# Mutational analysis of a nanobody against a DUF465 domain-containing protein

The target, a DUF465 domain-containing protein, was represented by the sequence: MRAHHVNAETLRDRILQLESEHSGLDRLIDRMSEEPGVDDLALQRLKKRKLKLKDTIILLQLQLEPDAHG

The starting binder was a 121-residue nanobody: QVQLVESGGGVVQPGRSLRLSCAASGFTFGILETGWYRQAPGKQRELVARIDDITGKINYADSVKGRFTISRDNSKNTMYLQMNSLKPEDTAVYYCAAKRVLASGDEYQHWGQGTQVTVSS

Here is the predicted structure of the unmutated complex.
């Protein structure tokens, strides 16, 4: 048991949940972009959230794989 | 596993205040829509307050405008409903709700189990 390290199982579960939401946001953004009269501000907000999710995923992956990453 | 857990309900006298909390686990608030609903005995569940994260709008039911305030603390992944100037008509079970986006791009709405608020003299 790694009592002094972040729980790898918890990190993996969190990453999977965020990856699922990132993929869902990507598809939602694609569908909204194809509609006439799309609200540009709403679309921009979703794109910012997608970027923030990606940044969070990367940071968590670094915590999970410190020796495999440059 | 996604969970929404409400707390802060109780029995209070008219004119008093309560603050409800909704803690989320397995889920991050702020992607699509979060809010509070309520259901009085024998009545349909109704919207109380909603944050629409796509448009940035906050909406309140007319019956609570000026008395209730929805807010969120992202550092605690917790949503709140501040209820001031409570009236007997506010007596209901209050539910936390949150929409999430699935990998398919479809939306799914999660509900908490509810917390009872009773306003009586």
């Amino acid at each position: 048991m790694r009592a002094h390290h972040v729980n790898a199982e918890t990190l993996r579960d969190r990453i999977l949940q965020l990856e699922s939401e990132h993929s869902g946001l990507d598809r939602l953004i694609d569908r909204m972009s194809e509609e006439p009269g799309v609200d540009d501000l709403a679309l921009q907000r979703l794109k910012k959230r997608k970027l923030k999710l990606k940044d969070t995923i990367i940071l968590l992956q670094l915590q999970l794989e410190p020796d495999a990453h440059g | 596993q996604v969970q929404l857990v409400e707390s802060g309900g109780g029995v209070v006298q008219p004119g008093r205040s309560l603050r409800l909390s909704c803690a989320a686990s397995g889920f991050t608030f702020g992607i699509l829509e979060t809010g509070w609903y309520r259901q009085a005995p024998g009545k349909q569940r109704e919207l109380v307050a909603r944050i629409d994260d796509i448009t940035g709008k906050i909406n309140y039911a007319d019956s609570v405008k000026g008395r209730f305030t929805i807010s969120r603390d992202n550092s605690k992944n917790t949503m709140y409903l501040q209820m001031n100037s409570l009236k007997p008509e506010d007596t209901a079970v209050y539910y936390c709700a949150a929409k999430r986006v699935l990998a398919s791009g479809d939306e799914y709405q999660h509900w908490g189990q509810g917390t009872q608020v009773t306003v009586s003299s």

The site was a helical surface on which the target's Ser20, Gly24, Leu25 and Ala42 lay among charged residues, notably Glu21, Arg27, Arg31, Arg45 and Arg49. The nanobody approached it with all three binding loops, CDR1 to CDR3. Numbering is sequential along each chain and follows no antibody scheme.

All structures and binding effects were computed, and would need confirming by experiment. Each step mutated the working design, the best nanobody so far, and was compared with it. Only improvements were carried forward.

## 1. Phe27Met + Ile31Arg

Phe27Met + Ile31Arg lowered predicted affinity. In CDR1, Phe27 had grazed target Gln17 and Glu21, and Ile31 had rested against that glutamate. Although arginine might have paired with the acid, the variant could not be placed reliably on the target, leaving no evidence of a salt bridge.

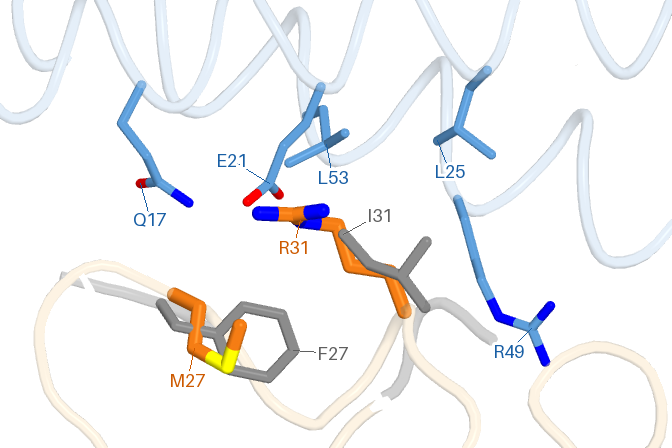
Phe27Met + Ile31Arg overlaid on the earlier pose, with old side chains gray, new ones orange, and target residues, including Gln17, Glu21 and Arg49, blue. In every panel, a dashed line is a polar contact in that particular model; the text follows the consensus of the predictions, so the two can differ.

## 2. Gly30Glu + Asp53Gly

The Gly30Glu + Asp53Gly variant was predicted to bind worse. Gly30 in CDR1 had lightly touched target Arg49, while Asp53 in CDR2 had no persistent contact. No dependable pose emerged. Removing one glycine and introducing another may have altered the shapes of both loops.

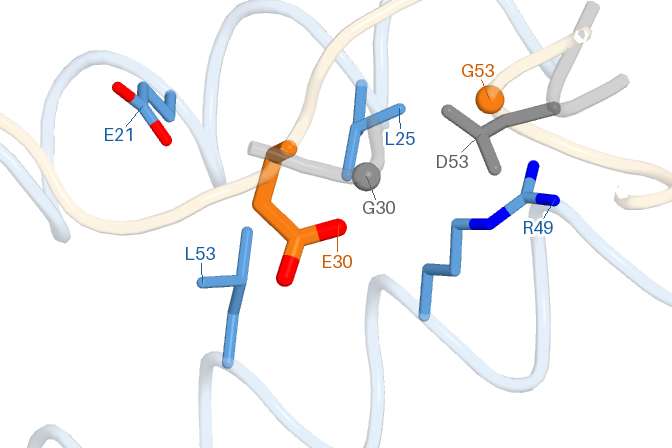
Gly30Glu + Asp53Gly overlaid on the earlier pose, with target Glu21 and Arg49.

## 3. Ala103Tyr + Gly105Lys

With Ala103Tyr + Gly105Lys, computed affinity decreased. In CDR3, Ala103 had packed against target Ser20 and shared a backbone hydrogen bond with target Arg27, as Gly105 had with target Arg31. The new arrangement was uncertain, but added bulk, or a positive charge near these arginines, could have disturbed the loop.

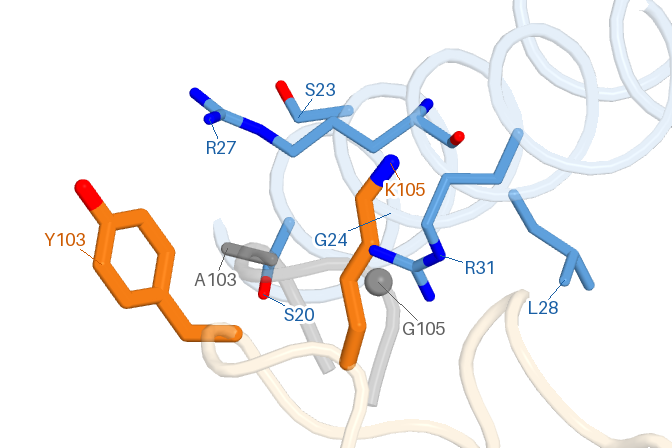
Ala103Tyr + Gly105Lys overlaid on the earlier pose, with target Ser20, Arg27 and Arg31.

## 4. Gly56Trp + Ala103His

Gly56Trp + Ala103His underperformed the working design in modelled binding. Gly56 in CDR2 had only skimmed target Arg45, and Ala103 had sat against target Ser20. Both small residues became aromatic, possibly crowding the interface, though the complex was too poorly defined to tell.

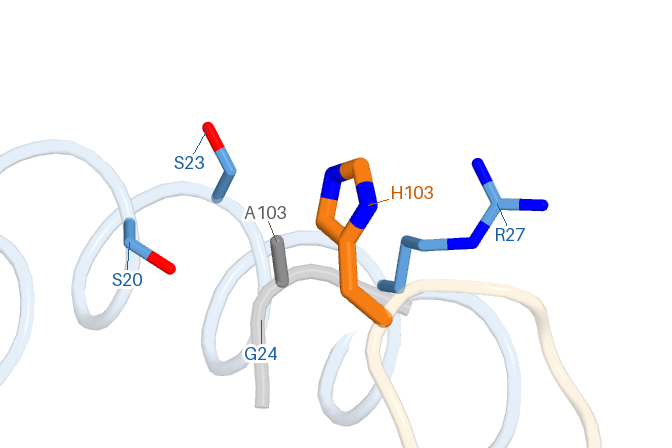
Ala103His with target Ser20, Ser23, Gly24 and Arg27.

## 5. Ile54Leu + Val101Ser

When Ile54Leu + Val101Ser was tried, predicted binding dropped. Ile54 in CDR2 had contacted target Ala42, and Val101 in CDR3 had covered target Glu21, Gly24 and Leu25. No reliable pose was found. Small, polar serine would plausibly cover that patch less well, but its effect was not isolated.

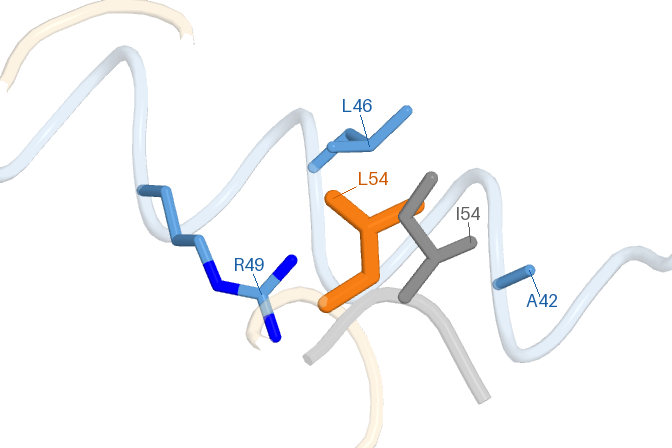
Ile54Leu overlaid on the earlier pose, with target Ala42, Leu46 and Arg49.

## 6. Gly30Asp + Val101Ile

Following Gly30Asp + Val101Ile, the complex was predicted to be less stable. Its geometry was unresolved. Aspartate added charge and restricted the backbone near target Arg49, while isoleucine enlarged a side chain already lying against target Gly24 and Leu25. Either could have spoiled the fit.

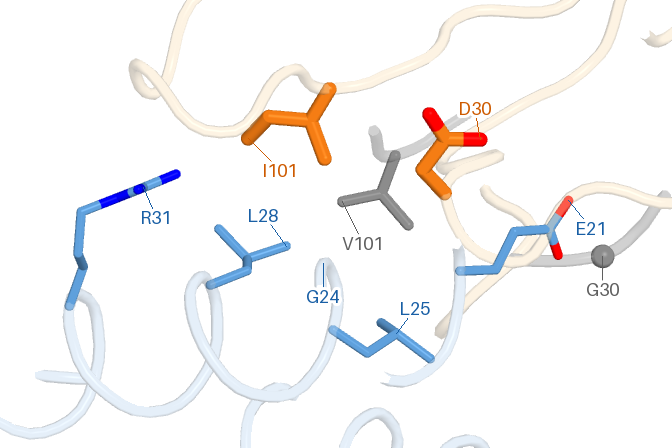
Gly30Asp + Val101Ile overlaid on the earlier pose, with target Glu21, Gly24 and Leu25.

## 7. Val101Met + Ala103Asp

Val101Met + Ala103Asp reduced predicted affinity. The original compact side chains had lain along the target helix between Ser20 and Leu25. A longer methionine and a charged aspartate may have suited this close approach poorly, although their contacts could not be established.

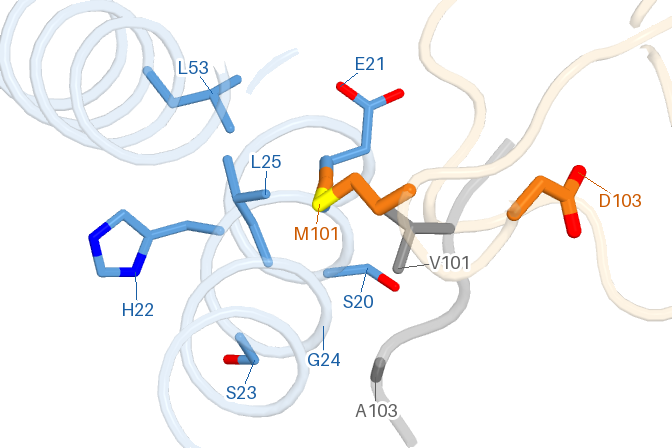
Val101Met + Ala103Asp with target Ser20, Glu21, Gly24 and Leu25.

## 8. Val101Ile + Ser104Arg

The Val101Ile + Ser104Arg variant was expected to bind worse. It had no well-defined pose. Ser104 in CDR3 had shared a backbone hydrogen bond with target Arg31, so arginine here risked repulsion. Ile101 had now appeared in two unfavorable pairs, suggesting, without proving, that valine fitted better over target Gly24.

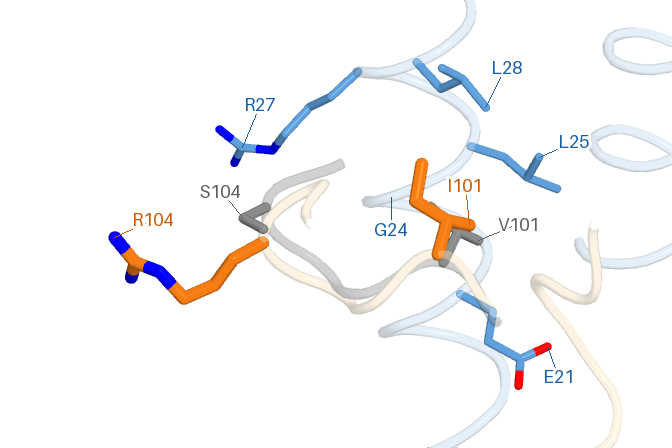
Val101Ile + Ser104Arg overlaid on the earlier pose, with target Gly24, Arg27 and Leu28.

## 9. Ile54Leu + Tyr108Glu

The computed affinity of the Ile54Leu + Tyr108Glu variant decreased. Leucine shifted the branch point of the side chain facing target Ala42, as in step 5, while Tyr108 in CDR3 had made no lasting contact. Without a trustworthy pose, the contacts could not explain the loss.

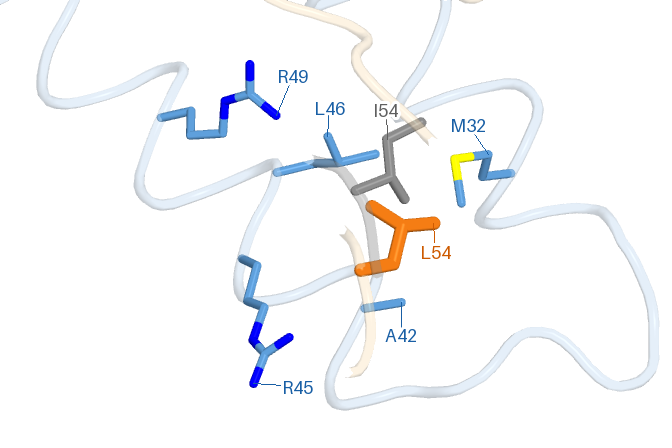
Ile54Leu with target Ala42, Arg45 and Leu46.

## 10. Gly56Leu + Glu107Leu

Gly56Leu + Glu107Leu outperformed the working design in predicted binding. Leu56 packed against target Arg45, which glycine had only brushed. In CDR3, Leu107 just reached target Leu28, whereas glutamate had lacked a steady partner. Added nonpolar contact may have helped, since even arginine offers a hydrocarbon stem for packing. Both mutations were carried forward.

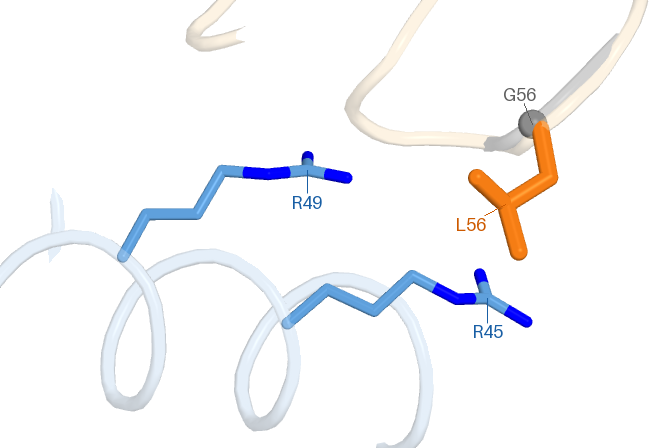
Gly56Leu with target Arg45 and Arg49.

## 11. Arg100Tyr + Asp106Pro

With Arg100Tyr + Asp106Pro, modelled binding dropped sharply. In CDR3, Arg100 had lightly touched target Glu21, and Asp106 had grazed target Arg31. The variant could not be positioned with confidence. Both mutations removed a complementary charge, and proline may also have distorted the loop.

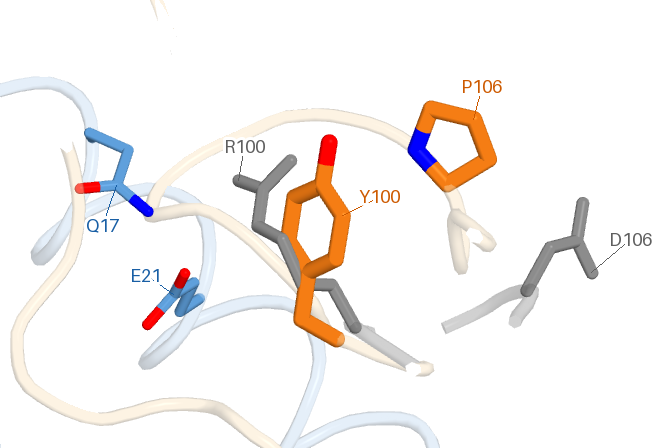
Arg100Tyr + Asp106Pro overlaid on the earlier pose, with target Gln17 and Glu21.

## 12. Arg100Lys + Gly105Asn

Following Arg100Lys + Gly105Asn, the predicted complex was far less stable. Its contacts were indeterminate. Lysine preserved the positive charge near target Glu21, whereas asparagine replaced the glycine bonded to target Arg31. That backbone bond may have needed glycine's conformational freedom, though a cost from lysine was not excluded.

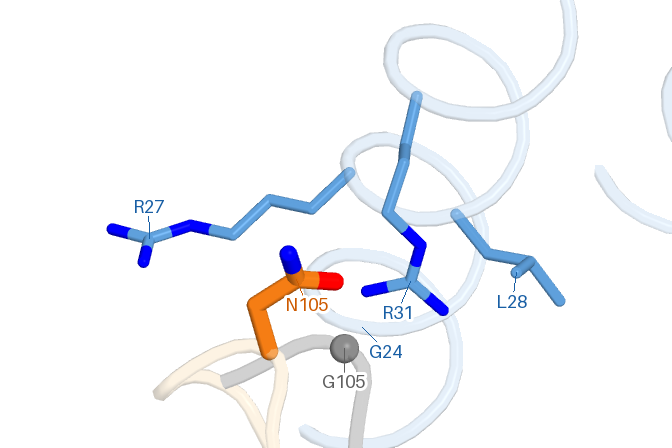
Gly105Asn with target Arg27, Leu28 and Arg31.

## 13. Leu56Gly + Ala103Ser

Leu56Gly + Ala103Ser left predicted affinity about level. Gly56 lost the packing against target Arg45, while Ser103 kept alanine's contacts with target Ser20 and Arg27. Either Leu56 contributed little or serine offset its removal. The working design stayed unchanged.

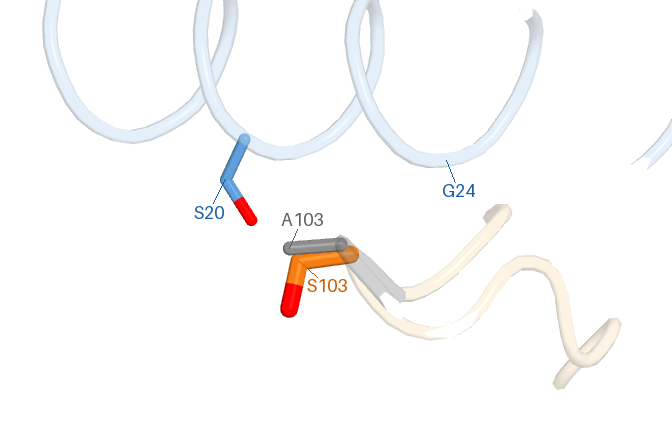
Ala103Ser with target Ser20 and Gly24.

## 14. Phe27Trp + Ala103Pro

The Phe27Trp + Ala103Pro variant was predicted to bind better. Pro103 retained the contacts with target Ser20 and Arg27 and added a hydrogen bond between its backbone and that of target Gly24. Trp27 lost phenylalanine's faint contacts with target Arg14, Gln17 and Glu21. Nearby, the binder's Phe29 gained packing against target Leu18 and backbone hydrogen bonds with target Glu21 and Arg49. Proline's ring may have held CDR3 in a favorable shape while CDR1 resettled, but the contributions were not separated. Both mutations were retained.

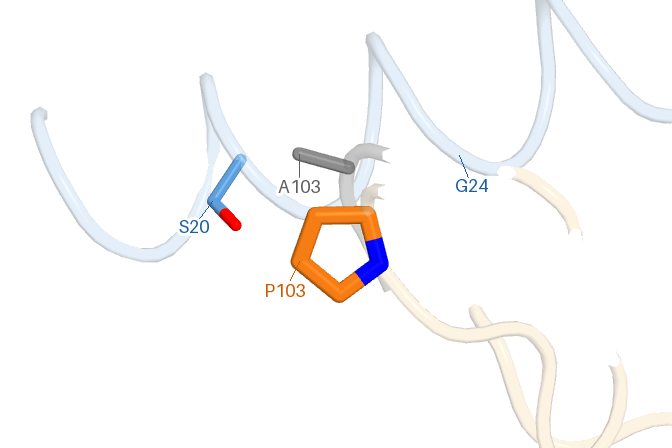
Ala103Pro with target Ser20 and Gly24.

## 15. Ile31Pro + Gly105Thr

With Ile31Pro + Gly105Thr, computed affinity decreased greatly. Ile31 had by now formed a backbone hydrogen bond with target Arg49, and Gly105 still had its own with target Arg31. No convincing pose was obtained. Proline and branched threonine both restrict the backbone and may have disrupted these bonds.

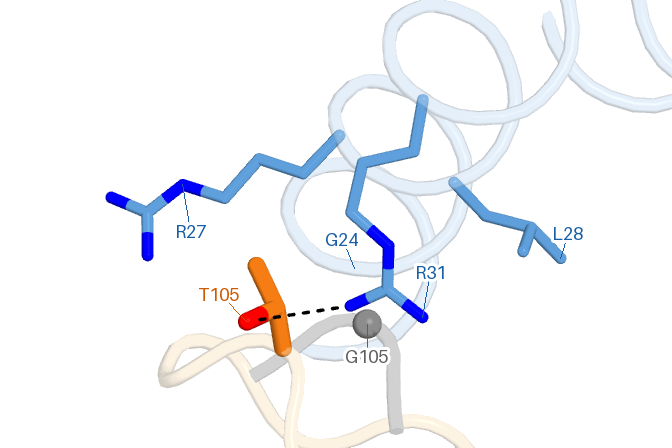
Gly105Thr with target Arg27, Leu28 and Arg31.

## 16. Leu102Tyr + Gly105Tyr

Leu102Tyr + Gly105Tyr fell far short of the working design in predicted binding. Leu102 in CDR3 had only skimmed target Gly24, and the tyrosines could not be located reliably. Every replacement of the binder's Gly105 had accompanied a loss, consistent with little tolerance for a side chain beside target Arg31, although none was tested alone.

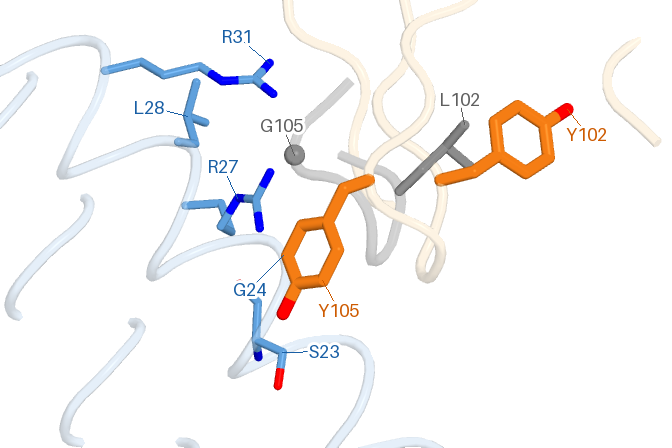
Leu102Tyr + Gly105Tyr with target Gly24, Arg27 and Arg31.

## 17. Ile31Glu + Thr55Gln

When Ile31Glu + Thr55Gln was tried, modelled binding fell steeply. Ile31's backbone bond with target Arg49 gave way to a negative charge close to target Glu21. In CDR2, Thr55 had packed against target Ala42 and shared a backbone hydrogen bond with target Arg45, but Gln55 merely grazed that arginine. The binder's Phe29 also lost the contacts gained in step 14. Repulsion and these losses apparently outweighed renewed packing of Leu56 against target Arg45 and a new salt bridge from Asp106 to target Arg31.

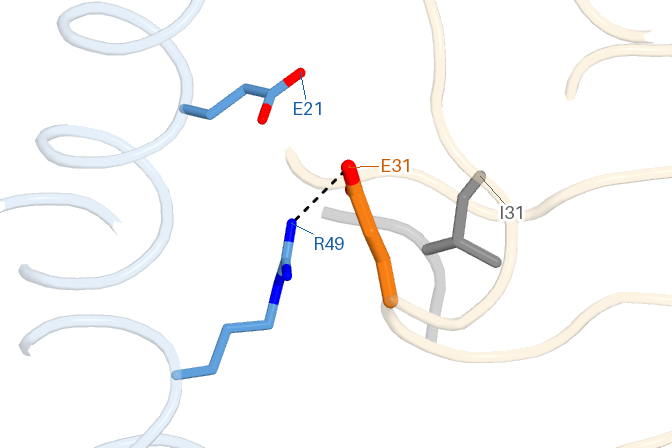
Ile31Glu with target Glu21 and Arg49.

## 18. Trp27Phe + Gly30Ser

Following Trp27Phe + Gly30Ser, the complex was predicted to be more stable. Whereas Gly30 had scarcely met target Glu21, Ser30 packed against it and formed both backbone and side-chain hydrogen bonds. The restored Phe27 made only light contact with target Gln17 and Glu21. Serine's small hydroxyl group, a good partner for a carboxylate, seemed the likelier explanation, though it was not tested separately. Both mutations were kept.

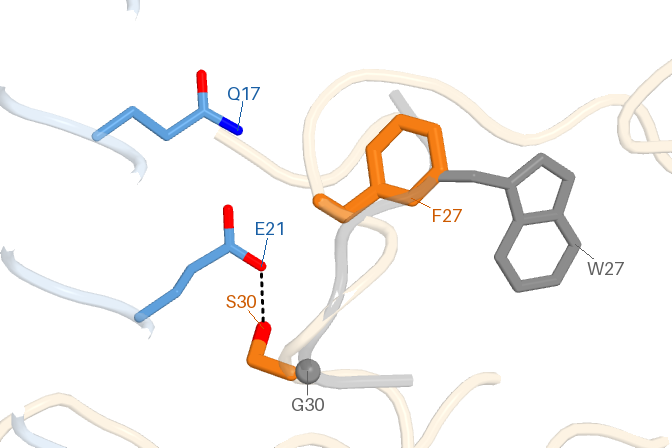
Trp27Phe + Gly30Ser with target Gln17 and Glu21.

## The final design and the target's preferences

The best design overall came from step 18: QVQLVESGGGVVQPGRSLRLSCAASGFTFSILETGWYRQAPGKQRELVARIDDITLKINYADSVKGRFTISRDNSKNTMYLQMNSLKPEDTAVYYCAAKRVLPSGDLYQHWGQGTQVTVSS

It differed from the start by Gly30Ser + Gly56Leu + Ala103Pro + Glu107Leu and was predicted to bind far better, with moderate confidence in the modelled interface.

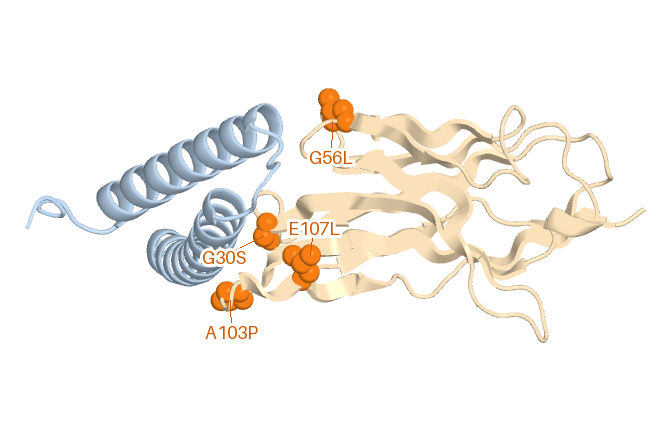
The final complex, with the target pale blue, the binder pale orange and side chains differing from the start as orange spheres.

In CDR1, the predictions favored a design with aromatic Phe29 against target Leu18, Arg49, Lys52 and Leu53, and a small hydrogen-bond donor, Ser30, at target Glu21. In CDR2, branched, nonpolar Ile54 covered target Ala42, Arg45 and Leu46. Backbone hydrogen bonds linked Gly26 to target Gln17, Ile54 to target Arg45, and Phe29, Ile31 and Asp53 to target Arg49. The binder's leucines at 56 and 107 were favorable as a pair, but neither was among the main final contacts.

In CDR3, the predictions favored compact residues: Val101 over target Gly24, Leu25 and Leu28; Pro103 against target Ser20, with backbone bonds to target Ser23 and Arg27; and Gly105 at target Arg31. Because mutations came in pairs, individual preferences remained inferences. On that basis, the predictions favored avoiding aromatic or acidic residues at binder position 103, charge or proline at 31, acids at 30, and replacement of Ile54, Arg100, Val101 or Gly105.